Mutations in an antibody Fv modelled against a DUF4258 domain-containing protein

A surface that mixes lysines and arginines with glutamates and partly exposed tyrosines poses a chemical problem: a binder must cover the nonpolar patches while compensating the charged and polar groups it shields from water. The DUF4258 domain-containing protein of Candidatus Hakubella thermalkaliphila presented such a site, spread over helices, strands and loops. All structures and binding effects described here were computed and would need confirmation by experiment.

Target sequence: MEEKVEFTKYVQLQMQEREINHEAVLDTLKSPGQILSGKKERKIAQKKLDRGGQKGLLRVIFEEGACAKVVITVYWTSKIEKYWR

Starting Fv: VH: EVQLQESGPSLVKPSQTLSLTCSVTGDDITDDDWSWIRKFPGNKLEYMGYIDIFGKINYHPSLKSRISITRDTSKNQHYLQLSSVTTEDTATYYCANIFKDYWGEGTLVTVSA VL: DIVLTQSPATLSVTPGDSVSLSCRASQSVDFDLHWYQQKSHESPRLLIKYASLRSSGIPSRFSGSGSGTDFTLSINSVETEDFGMYFCQQLYNFPFTFGGGTKLEIK

Computed backbone of the complex, before any changes:
């Protein structure tokens, strides 16, 4: 059984505003470069992702529910060295 | 552990500007969205606005002409200013991250002549 | 703005009773609804996030249900520490409004 991924309305609007592809988020959750522990039991799936010829990192902050992952925050950043472990 | 602490004057005169500081420890403020929320006498909560990870701001429409939310990333602080206050602005003011459930302790600001 | 109407305004119960608190939205908020508890002189405490997910450290007697416009917070066997104010908040459309609250008090 595949695990469901839920996107809140806030995250959907932020993905649109930040020009983040829905499929890139799903790919990062399915095949992350790294999974890190966040605070209050949140997790961070992150993957290196080039955008417009610029190297960067897609960061997906999520929580695990019983039947689904709920995406809390998504952003792309060029600051790979700040976050990559 | 993430901690938020509000600071600023507890008494403000009508027509003046209410100014509050939220000091954040345990997190980099450029990694999160930060909100201001107030609770009026009578237990009504109002979401005032937020500043996002890129410094973009959203204000409650009813406050838009009087509110300013800013940040100083070098001090890891964000700020609330509310101009032209009246006694109806008397409330407990919270800084918060509502998506990750971080709340300051709140600070009571009384607007009185 | 999306208006959240909480009912009842006050709920008087004896410890051990089971109760349900209602939050109704003026338009659909999907599942983007949080429930908070707030006691005197404290910051809001997140109980339920996204309609049904219990926040970390919240006792299992708290549960949430609903979607769209109709939401319920259930407390199975109220304990003395549960008395206080309860608020819903929608996170669907800015501004992220709160309901007017339900006061849970001892009968």
């Amino acid at each position: 059984m595949e695990e469901k991924v839920e996107f809140t309305k806030y995250v959907q609007l932020q993905m649109q505003e930040r020009e983040i592809n829905h499929e890139a988020v799903l790919d990062t959750l399915k095949s992350p470069g790294q999974i890190l522990s966040g605070k209050k039991e949140r997790k961070i799936a992150q993957k290196k992702l080039d955008r417009g010829g610029q190297k960067g990192l897609l960061r997906v902050i999520f929580e695990e529910g019983a039947c689904a992952k709920v995406v809390i925050t998504v952003y792309w950043t060029s600051k790979i060295e700040k976050y990559w472990r | 552990e993430v901690q938020l602490q509000e600071s600023g004057p507890s008494l403000v005169k009508p027509s003046q500007t209410l100014s509050l500081t939220c000091s954040v420890t345990g997190d980099d403020i450029t990694d999160d969205d930060w909100s201001w929320i107030r609770k009026f006498p009578g237990n009504k909560l109002e979401y005032m606005g937020y500043i996002d990870i890129f410094g973009k701001i959203n204000y409650h429409p009813s406050l838009k002409s009087r509110i300013s939310i800013t940040r100083d990333t070098s001090k890891n602080q964000h700020y609330l200013q509310l101009s032209s206050v009246t006694t109806e602005d008397t409330a407990t003011y919270y800084c918060a991250n509502i998506f990750k459930d971080y709340w300051g302790e709140g600070t009571l600001v009384t607007v009185s002549a | 703005d999306i208006v959240l109407t909480q009912s009842p305004a006050t709920l008087s119960v004896t410890p051990g009773d089971s109760v349900s608190l209602s939050c109704r939205a003026s338009q659909s908020v999907d599942f983007d609804l949080h429930w908070y508890q707030q006691k005197s002189h404290e910051s809001p405490r997140l109980l339920i996030k996204y309609a049904s997910l219990r926040s970390s450290g919240i006792p299992s007697r708290f549960s949430g249900s609903g979607s769209g416009t109709d939401f319920t917070l259930s407390i199975n066997s109220v304990e003395t520490e549960d008395f206080g104010m309860y608020f819903c908040q929608q996170l669907y459309n800015f501004p992220f409004t709160f309901g007017g609250g339900t006061k849970l008090e001892i009968k």

Numbering is sequential along each chain. Binder residues are marked heavy or light, and all others belong to the target. Each mutant was compared with its parent, the best design up to that point.

In heavy D28N/D31S, both original aspartates had formed salt bridges with target Lys82, and heavy Asp31 had also hydrogen-bonded to Tyr83. According to the model, these mutations likely had little effect on binding. The new asparagine only grazed Lys82, and the serine Lys39, suggesting that the lost bridges contributed little, perhaps because water competed for them.

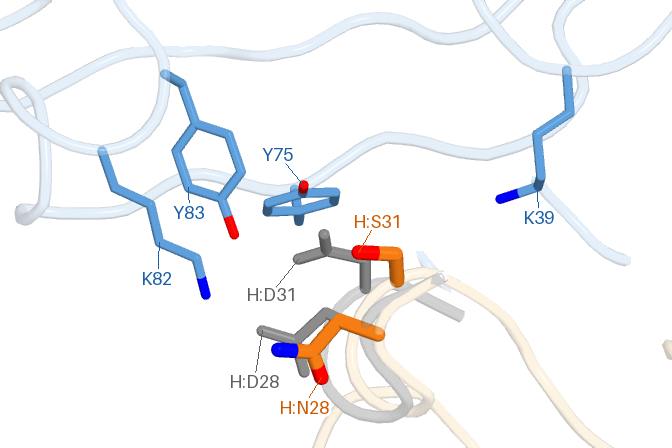
Heavy D28N/D31S near target Lys39, Lys82 and Tyr83, with old side chains in gray, new ones in orange and target residues in blue. Here and below, any dashes link polar atoms that lie close in one sampled model; the description keeps to bonds found in a majority of the models.

Heavy Y50D/light F31M replaced a tyrosine lying against target Tyr10 and a phenylalanine covering Glu6 and Thr8. With these swaps, the Fv became a much weaker predicted binder. Neither new side chain kept a stable contact, so lost aromatic packing, at either position or both, was the probable cause.

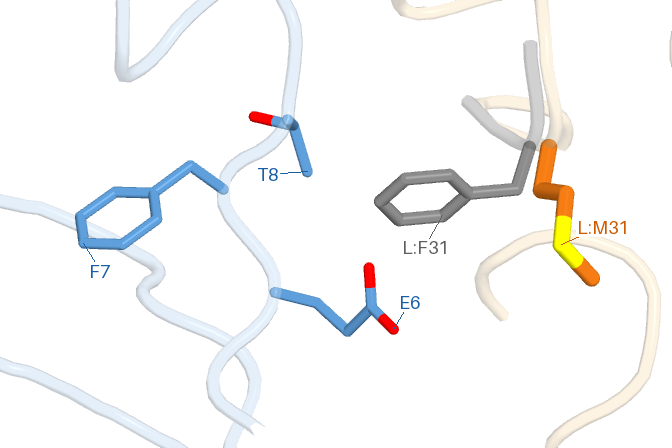
Light F31M beside target Glu6, Phe7 and Thr8.

Heavy Y102E/light D32N altered a tyrosine that rested on target Lys40 and hydrogen-bonded to Arg42, and an aspartate that touched Thr8 and bonded to the Lys9 backbone. Predicted affinity fell sharply. The asparagine kept the backbone bond, but the glutamate found no lasting partner despite the basic residues nearby. Charge apparently could not stand in for the ring, although neutralizing light 32 may also have mattered.

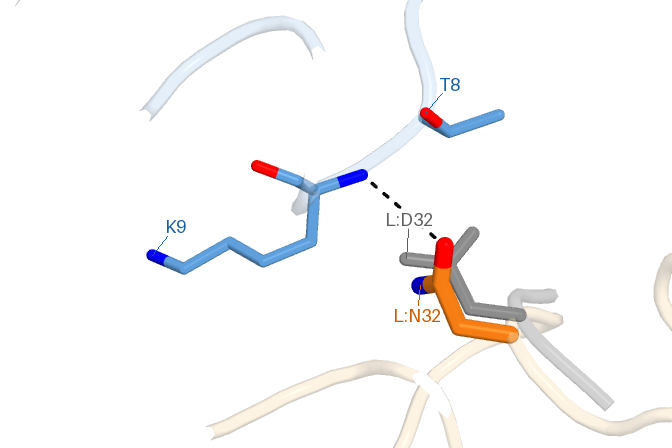
Light D32N beside target Thr8 and Lys9.

Heavy F99P/light D32R exchanged the same aspartate and a phenylalanine packed against target Tyr10. This mutant was computed to engage the target far less strongly than the parent. Proline touched Arg42 instead of Tyr10, arginine made no bond to the Lys9 backbone, and light Phe31 and Tyr50 left Thr8. Proline may have distorted its loop, and arginine cannot accept a hydrogen bond as aspartate does.

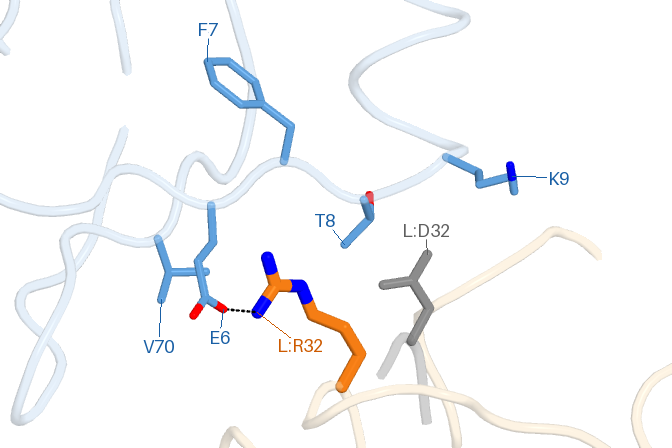
Light D32R with target Glu6, Thr8, Lys9 and Val70.

Heavy D33N/light F31N changed an aspartate hydrogen-bonded to target Tyr10 and the phenylalanine over Glu6 and Thr8. The model indicated that binding was likely much diminished. No reliable bound arrangement emerged, so new contacts could not be assigned. A weaker hydrogen-bond acceptor and a missing ring were both plausible causes.

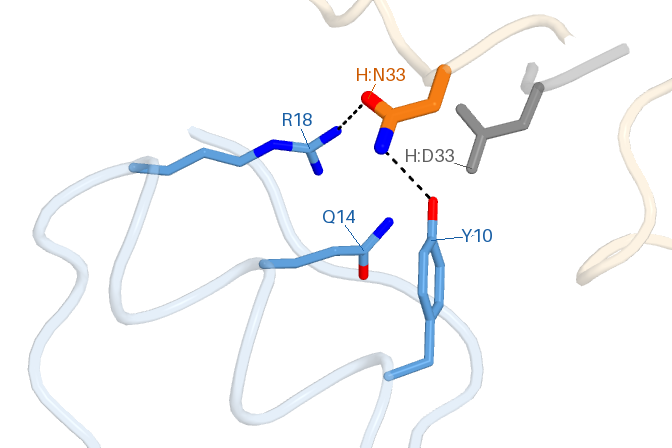
Heavy D33N with target Tyr10, Gln14 and Arg18.

Heavy F54T/F99V removed rings that lay on target Arg18 and Tyr10, respectively. The swaps left the Fv binding, by prediction, much like the parent. Threonine made no persistent contact, but valine reached Tyr10 and Ile72, and heavy Tyr50 gained a hydrogen bond to Gln14. Neither ring seemed essential, though gains may have masked a loss.

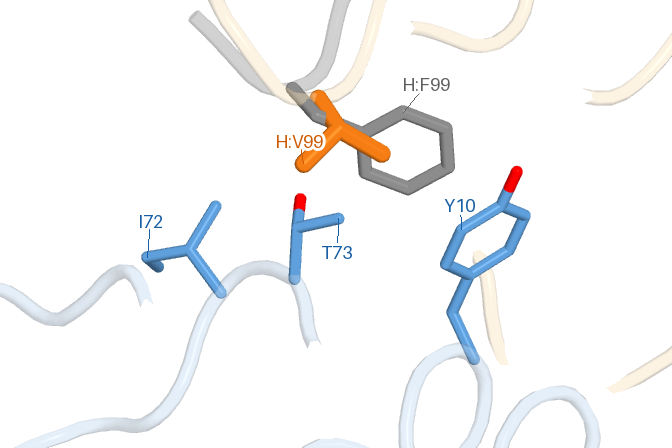
Heavy F99V among target Tyr10, Ile72 and Thr73.

Heavy D27Q/light D32N/Y92R modified an aspartate paired with target Lys39, the aspartate at Thr8 and Lys9, and a tyrosine lying along Lys9. Computed affinity dropped steeply. The Lys39 salt bridge and the Lys9 backbone bond disappeared, and the arginine put positive charge beside Lys9. All three mutations made the binder more positive near lysines, which probably disfavored association.

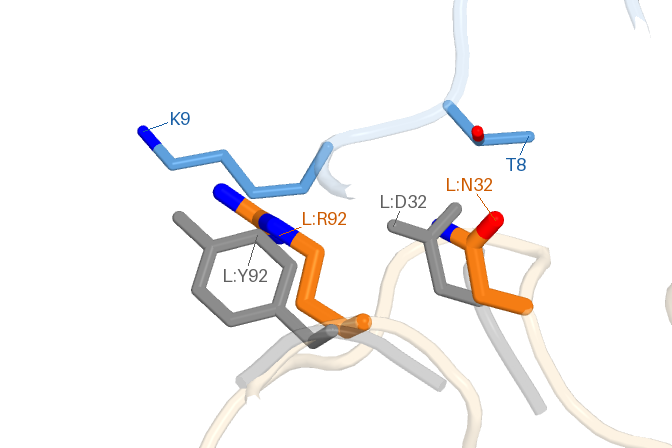
Light D32N/Y92R beside target Thr8 and Lys9.

Heavy F54L/light Y92L replaced the rings on target Arg18 and Lys9. The mutant was predicted to engage the target less strongly than the parent. Both leucines retained those partners, while light Phe31 lost Thr8. Because heavy 54 had tolerated threonine, the likelier cost was the light-chain tyrosine, whose flat face suits a lysine side chain.

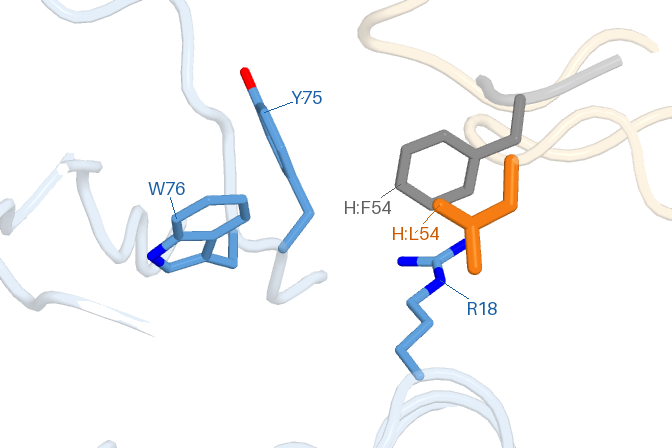
Heavy F54L near target Arg18, Tyr75 and Trp76.

In heavy I53M/K56S, the isoleucine had touched target Arg18 and Tyr75, and the lysine had formed a salt bridge with Glu17. The model suggested that these mutations enhanced binding, and the mutant became the parent. Methionine lay against Tyr75, while serine only brushed Glu17. The contacts did not explain the gain, although flexible methionine may have fitted the ring better.

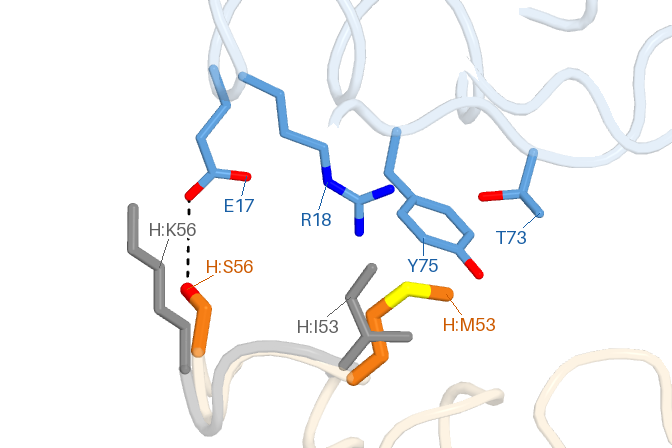
Heavy I53M/K56S with target Glu17, Arg18 and Tyr75.

Heavy F54W/light L53F enlarged a phenylalanine now touching target Arg18 and Tyr75, and a leucine resting on Gly65. The swaps gave a weaker predicted binder. The new light-chain ring added Val70, but tryptophan kept only Tyr75, and light Phe96 lost Tyr10. The extra bulk may have shifted the Fv on the target.

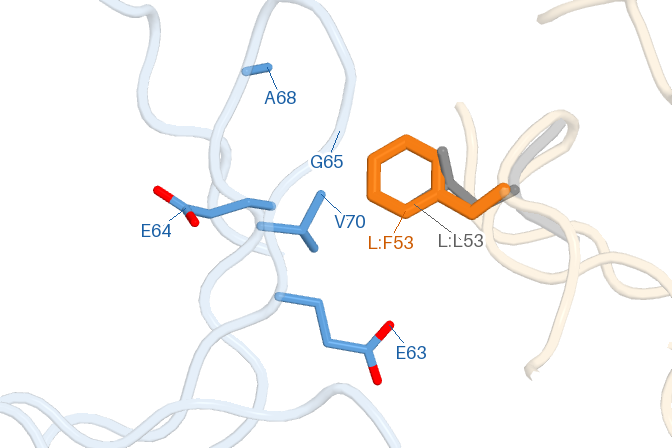
Light L53F near target Glu63, Gly65 and Val70.

Heavy S56E/light D32G changed residues that, in this parent, only skimmed target Glu17 and Thr8, respectively. Predicted affinity declined greatly. Neither replacement held a contact. Glutamate may have been repelled by Glu17, and glycine removed the carboxylate near Lys9.

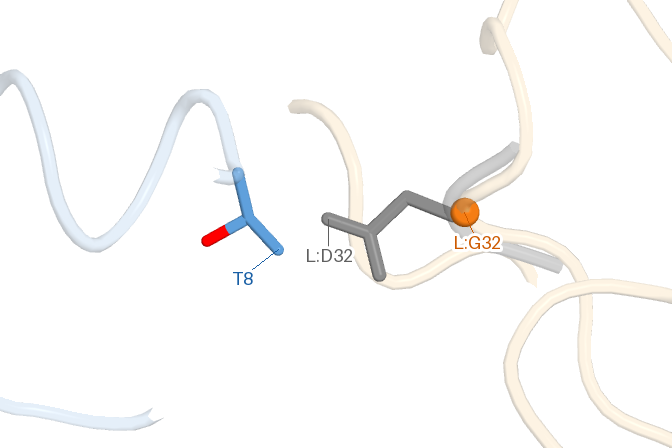
Light D32G beside target Thr8.

Heavy I98V/light D32E/L53I altered an isoleucine on target Tyr10, the aspartate grazing Thr8 and the leucine on Gly65. This mutant engaged the target more strongly in the model and was carried forward. Valine and isoleucine kept their predecessors' partners, while glutamate packed against Thr8 and restored the Lys9 backbone bond. Its longer reach offered a plausible explanation, though no mutant tested it alone.

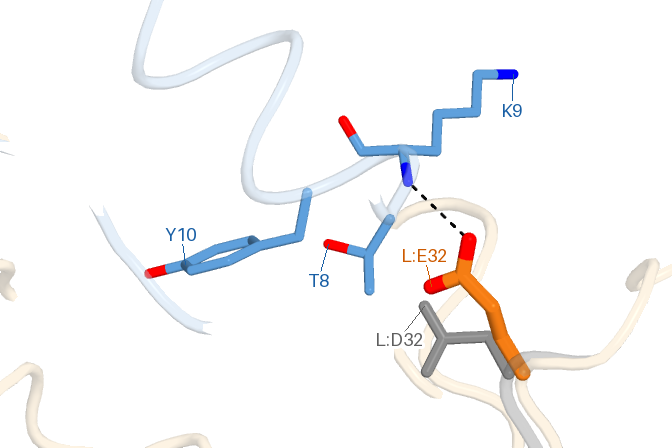
Light D32E with target Thr8, Lys9 and Tyr10.

Heavy N58R/light F96W replaced an asparagine with no regular partner and a phenylalanine against target Tyr10. The calculations pointed to enhanced binding, and both mutations were kept. Tryptophan stayed on Tyr10 and arginine just reached Leu13. Elsewhere, heavy Asp32 gained a salt bridge with Lys39 as heavy Asp28 lost its bridge with Lys82. The benefit may have come from broader coverage of the target helix or from these shifts.

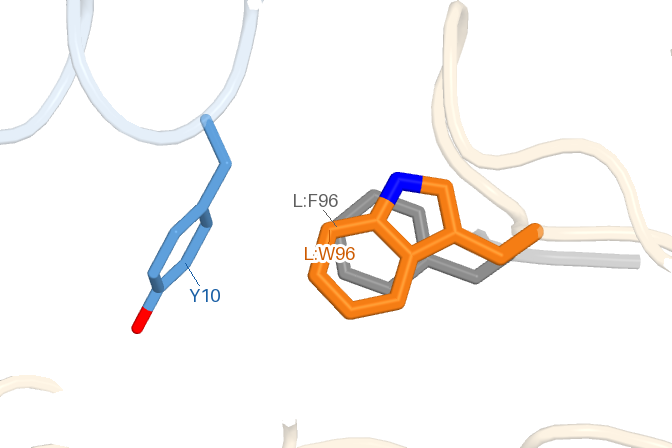
Light F96W against target Tyr10.

Heavy Y50H/K100G changed a tyrosine on target Tyr10 and a lysine that no longer held any contact. With these swaps the Fv became a stronger predicted binder and the new parent. Histidine remained on Tyr10, glycine made no contact, heavy Asp33 now packed against Tyr10, and the Lys82 bridge of heavy Asp28 returned. A smaller ring may have eased the fit, or removing an unpaired positive charge may have helped near this largely basic surface.

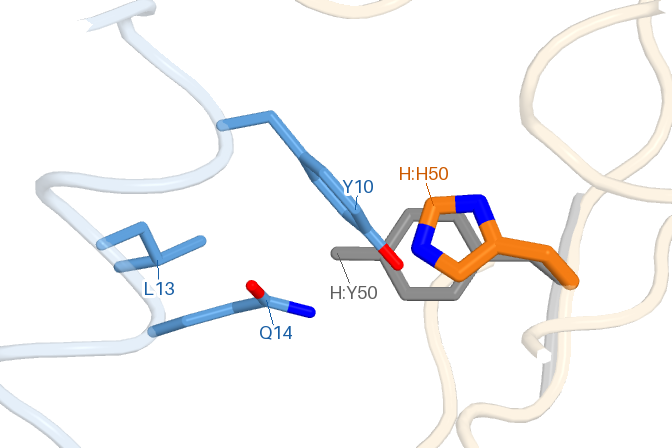
Heavy Y50H near target Tyr10, Leu13 and Gln14.

Heavy D52Y/F54Y modified an aspartate that paired with target Arg18, despite lying close to Glu17, and the phenylalanine on Arg18 and Tyr75. Computed affinity fell. Heavy Tyr52 touched Tyr10 and hydrogen-bonded to Gln14, but the salt bridge was gone and heavy Tyr54 kept only Arg18. Heavy Asp33 and His50 also lost their packing on Tyr10, suggesting that the added ring displaced useful neighbors.

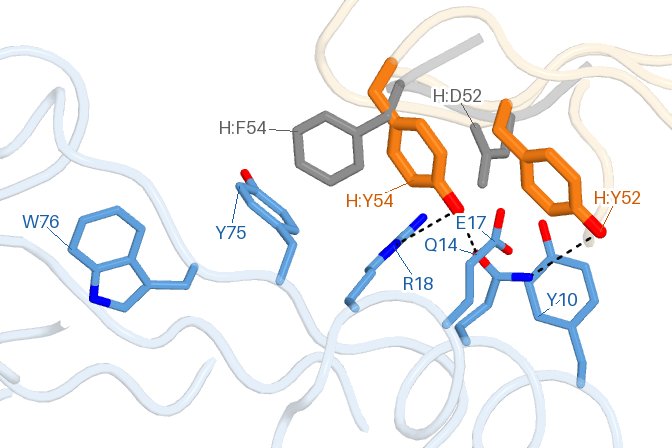
Heavy D52Y/F54Y with target Tyr10, Gln14, Arg18 and Tyr75.

Heavy F99H/light W96F exchanged a phenylalanine spanning target Tyr10, Ile72 and Thr73, and reverted the tryptophan on Tyr10. The mutant was predicted to engage the target about as strongly as the parent, which was retained. Both new rings touched Tyr10, and histidine also kept Ile72 and hydrogen-bonded to Thr73. Either tryptophan offered little over phenylalanine, or new polar contacts offset its removal.

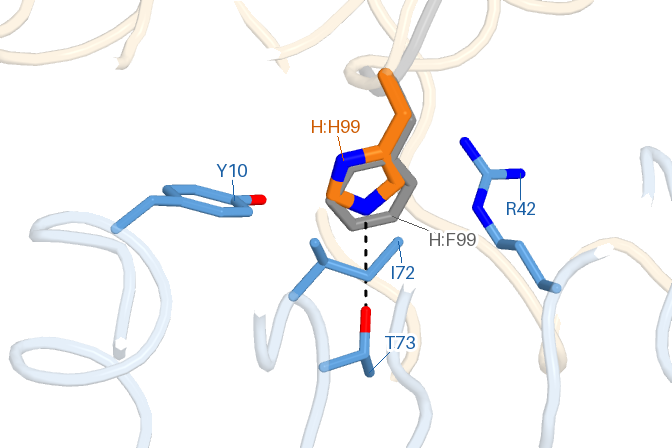
Heavy F99H among target Tyr10, Ile72 and Thr73.

Heavy T30K/light N93Q replaced residues in glancing contact with target Lys82 and Lys9, respectively. The model indicated essentially unchanged binding. The lysine sat near the like charge of Lys79, and the glutamine had no stable partner. Both positions were probably too peripheral to matter much.

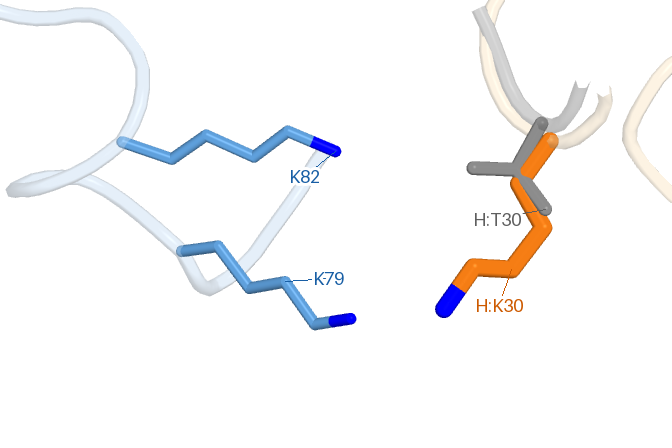
Heavy T30K near target Lys79 and Lys82.

The best design carried heavy Y50H/I53M/K56S/N58R/I98V/K100G and light D32E/L53I/F96W. It was predicted to bind far better than the starting Fv, with a confidently modelled interface.

Final Fv: VH: EVQLQESGPSLVKPSQTLSLTCSVTGDDITDDDWSWIRKFPGNKLEYMGHIDMFGSIRYHPSLKSRISITRDTSKNQHYLQLSSVTTEDTATYYCANVFGDYWGEGTLVTVSA VL: DIVLTQSPATLSVTPGDSVSLSCRASQSVDFELHWYQQKSHESPRLLIKYASIRSSGIPSRFSGSGSGTDFTLSINSVETEDFGMYFCQQLYNFPWTFGGGTKLEIK

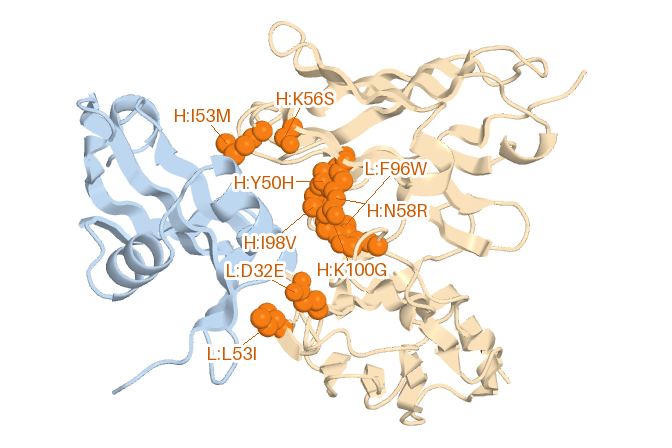
The final complex, with the target in pale blue, the binder in pale orange and side chains that differ from the start as orange spheres.

Because mutations always came in combination, individual preferences remained inferences. The predictions favored enclosing target Tyr10 with rings at heavy 50 and light 96, a small aliphatic residue at heavy 98 and a hydrogen-bonding aspartate at heavy 33, while heavy 99 accepted phenylalanine, valine or histidine. Along target Glu6, Thr8 and Lys9, they favored aromatics at light 31 and 92 and a carboxylate at light 32, where every mutant lacking one fared much worse. They also favored keeping heavy Tyr102 on Lys40, aspartates at heavy 27 and 52 opposite Lys39 and Arg18, and methionine at heavy 53 against Tyr75, with serine at heavy 56. The salt bridges to Lys82 and Glu17 appeared dispensable. The changes to avoid, by these predictions, were positive charge beside Lys9, acids at heavy 50, 56 or 102, proline at heavy 99, and added bulk at heavy 52, heavy 54 or light 53.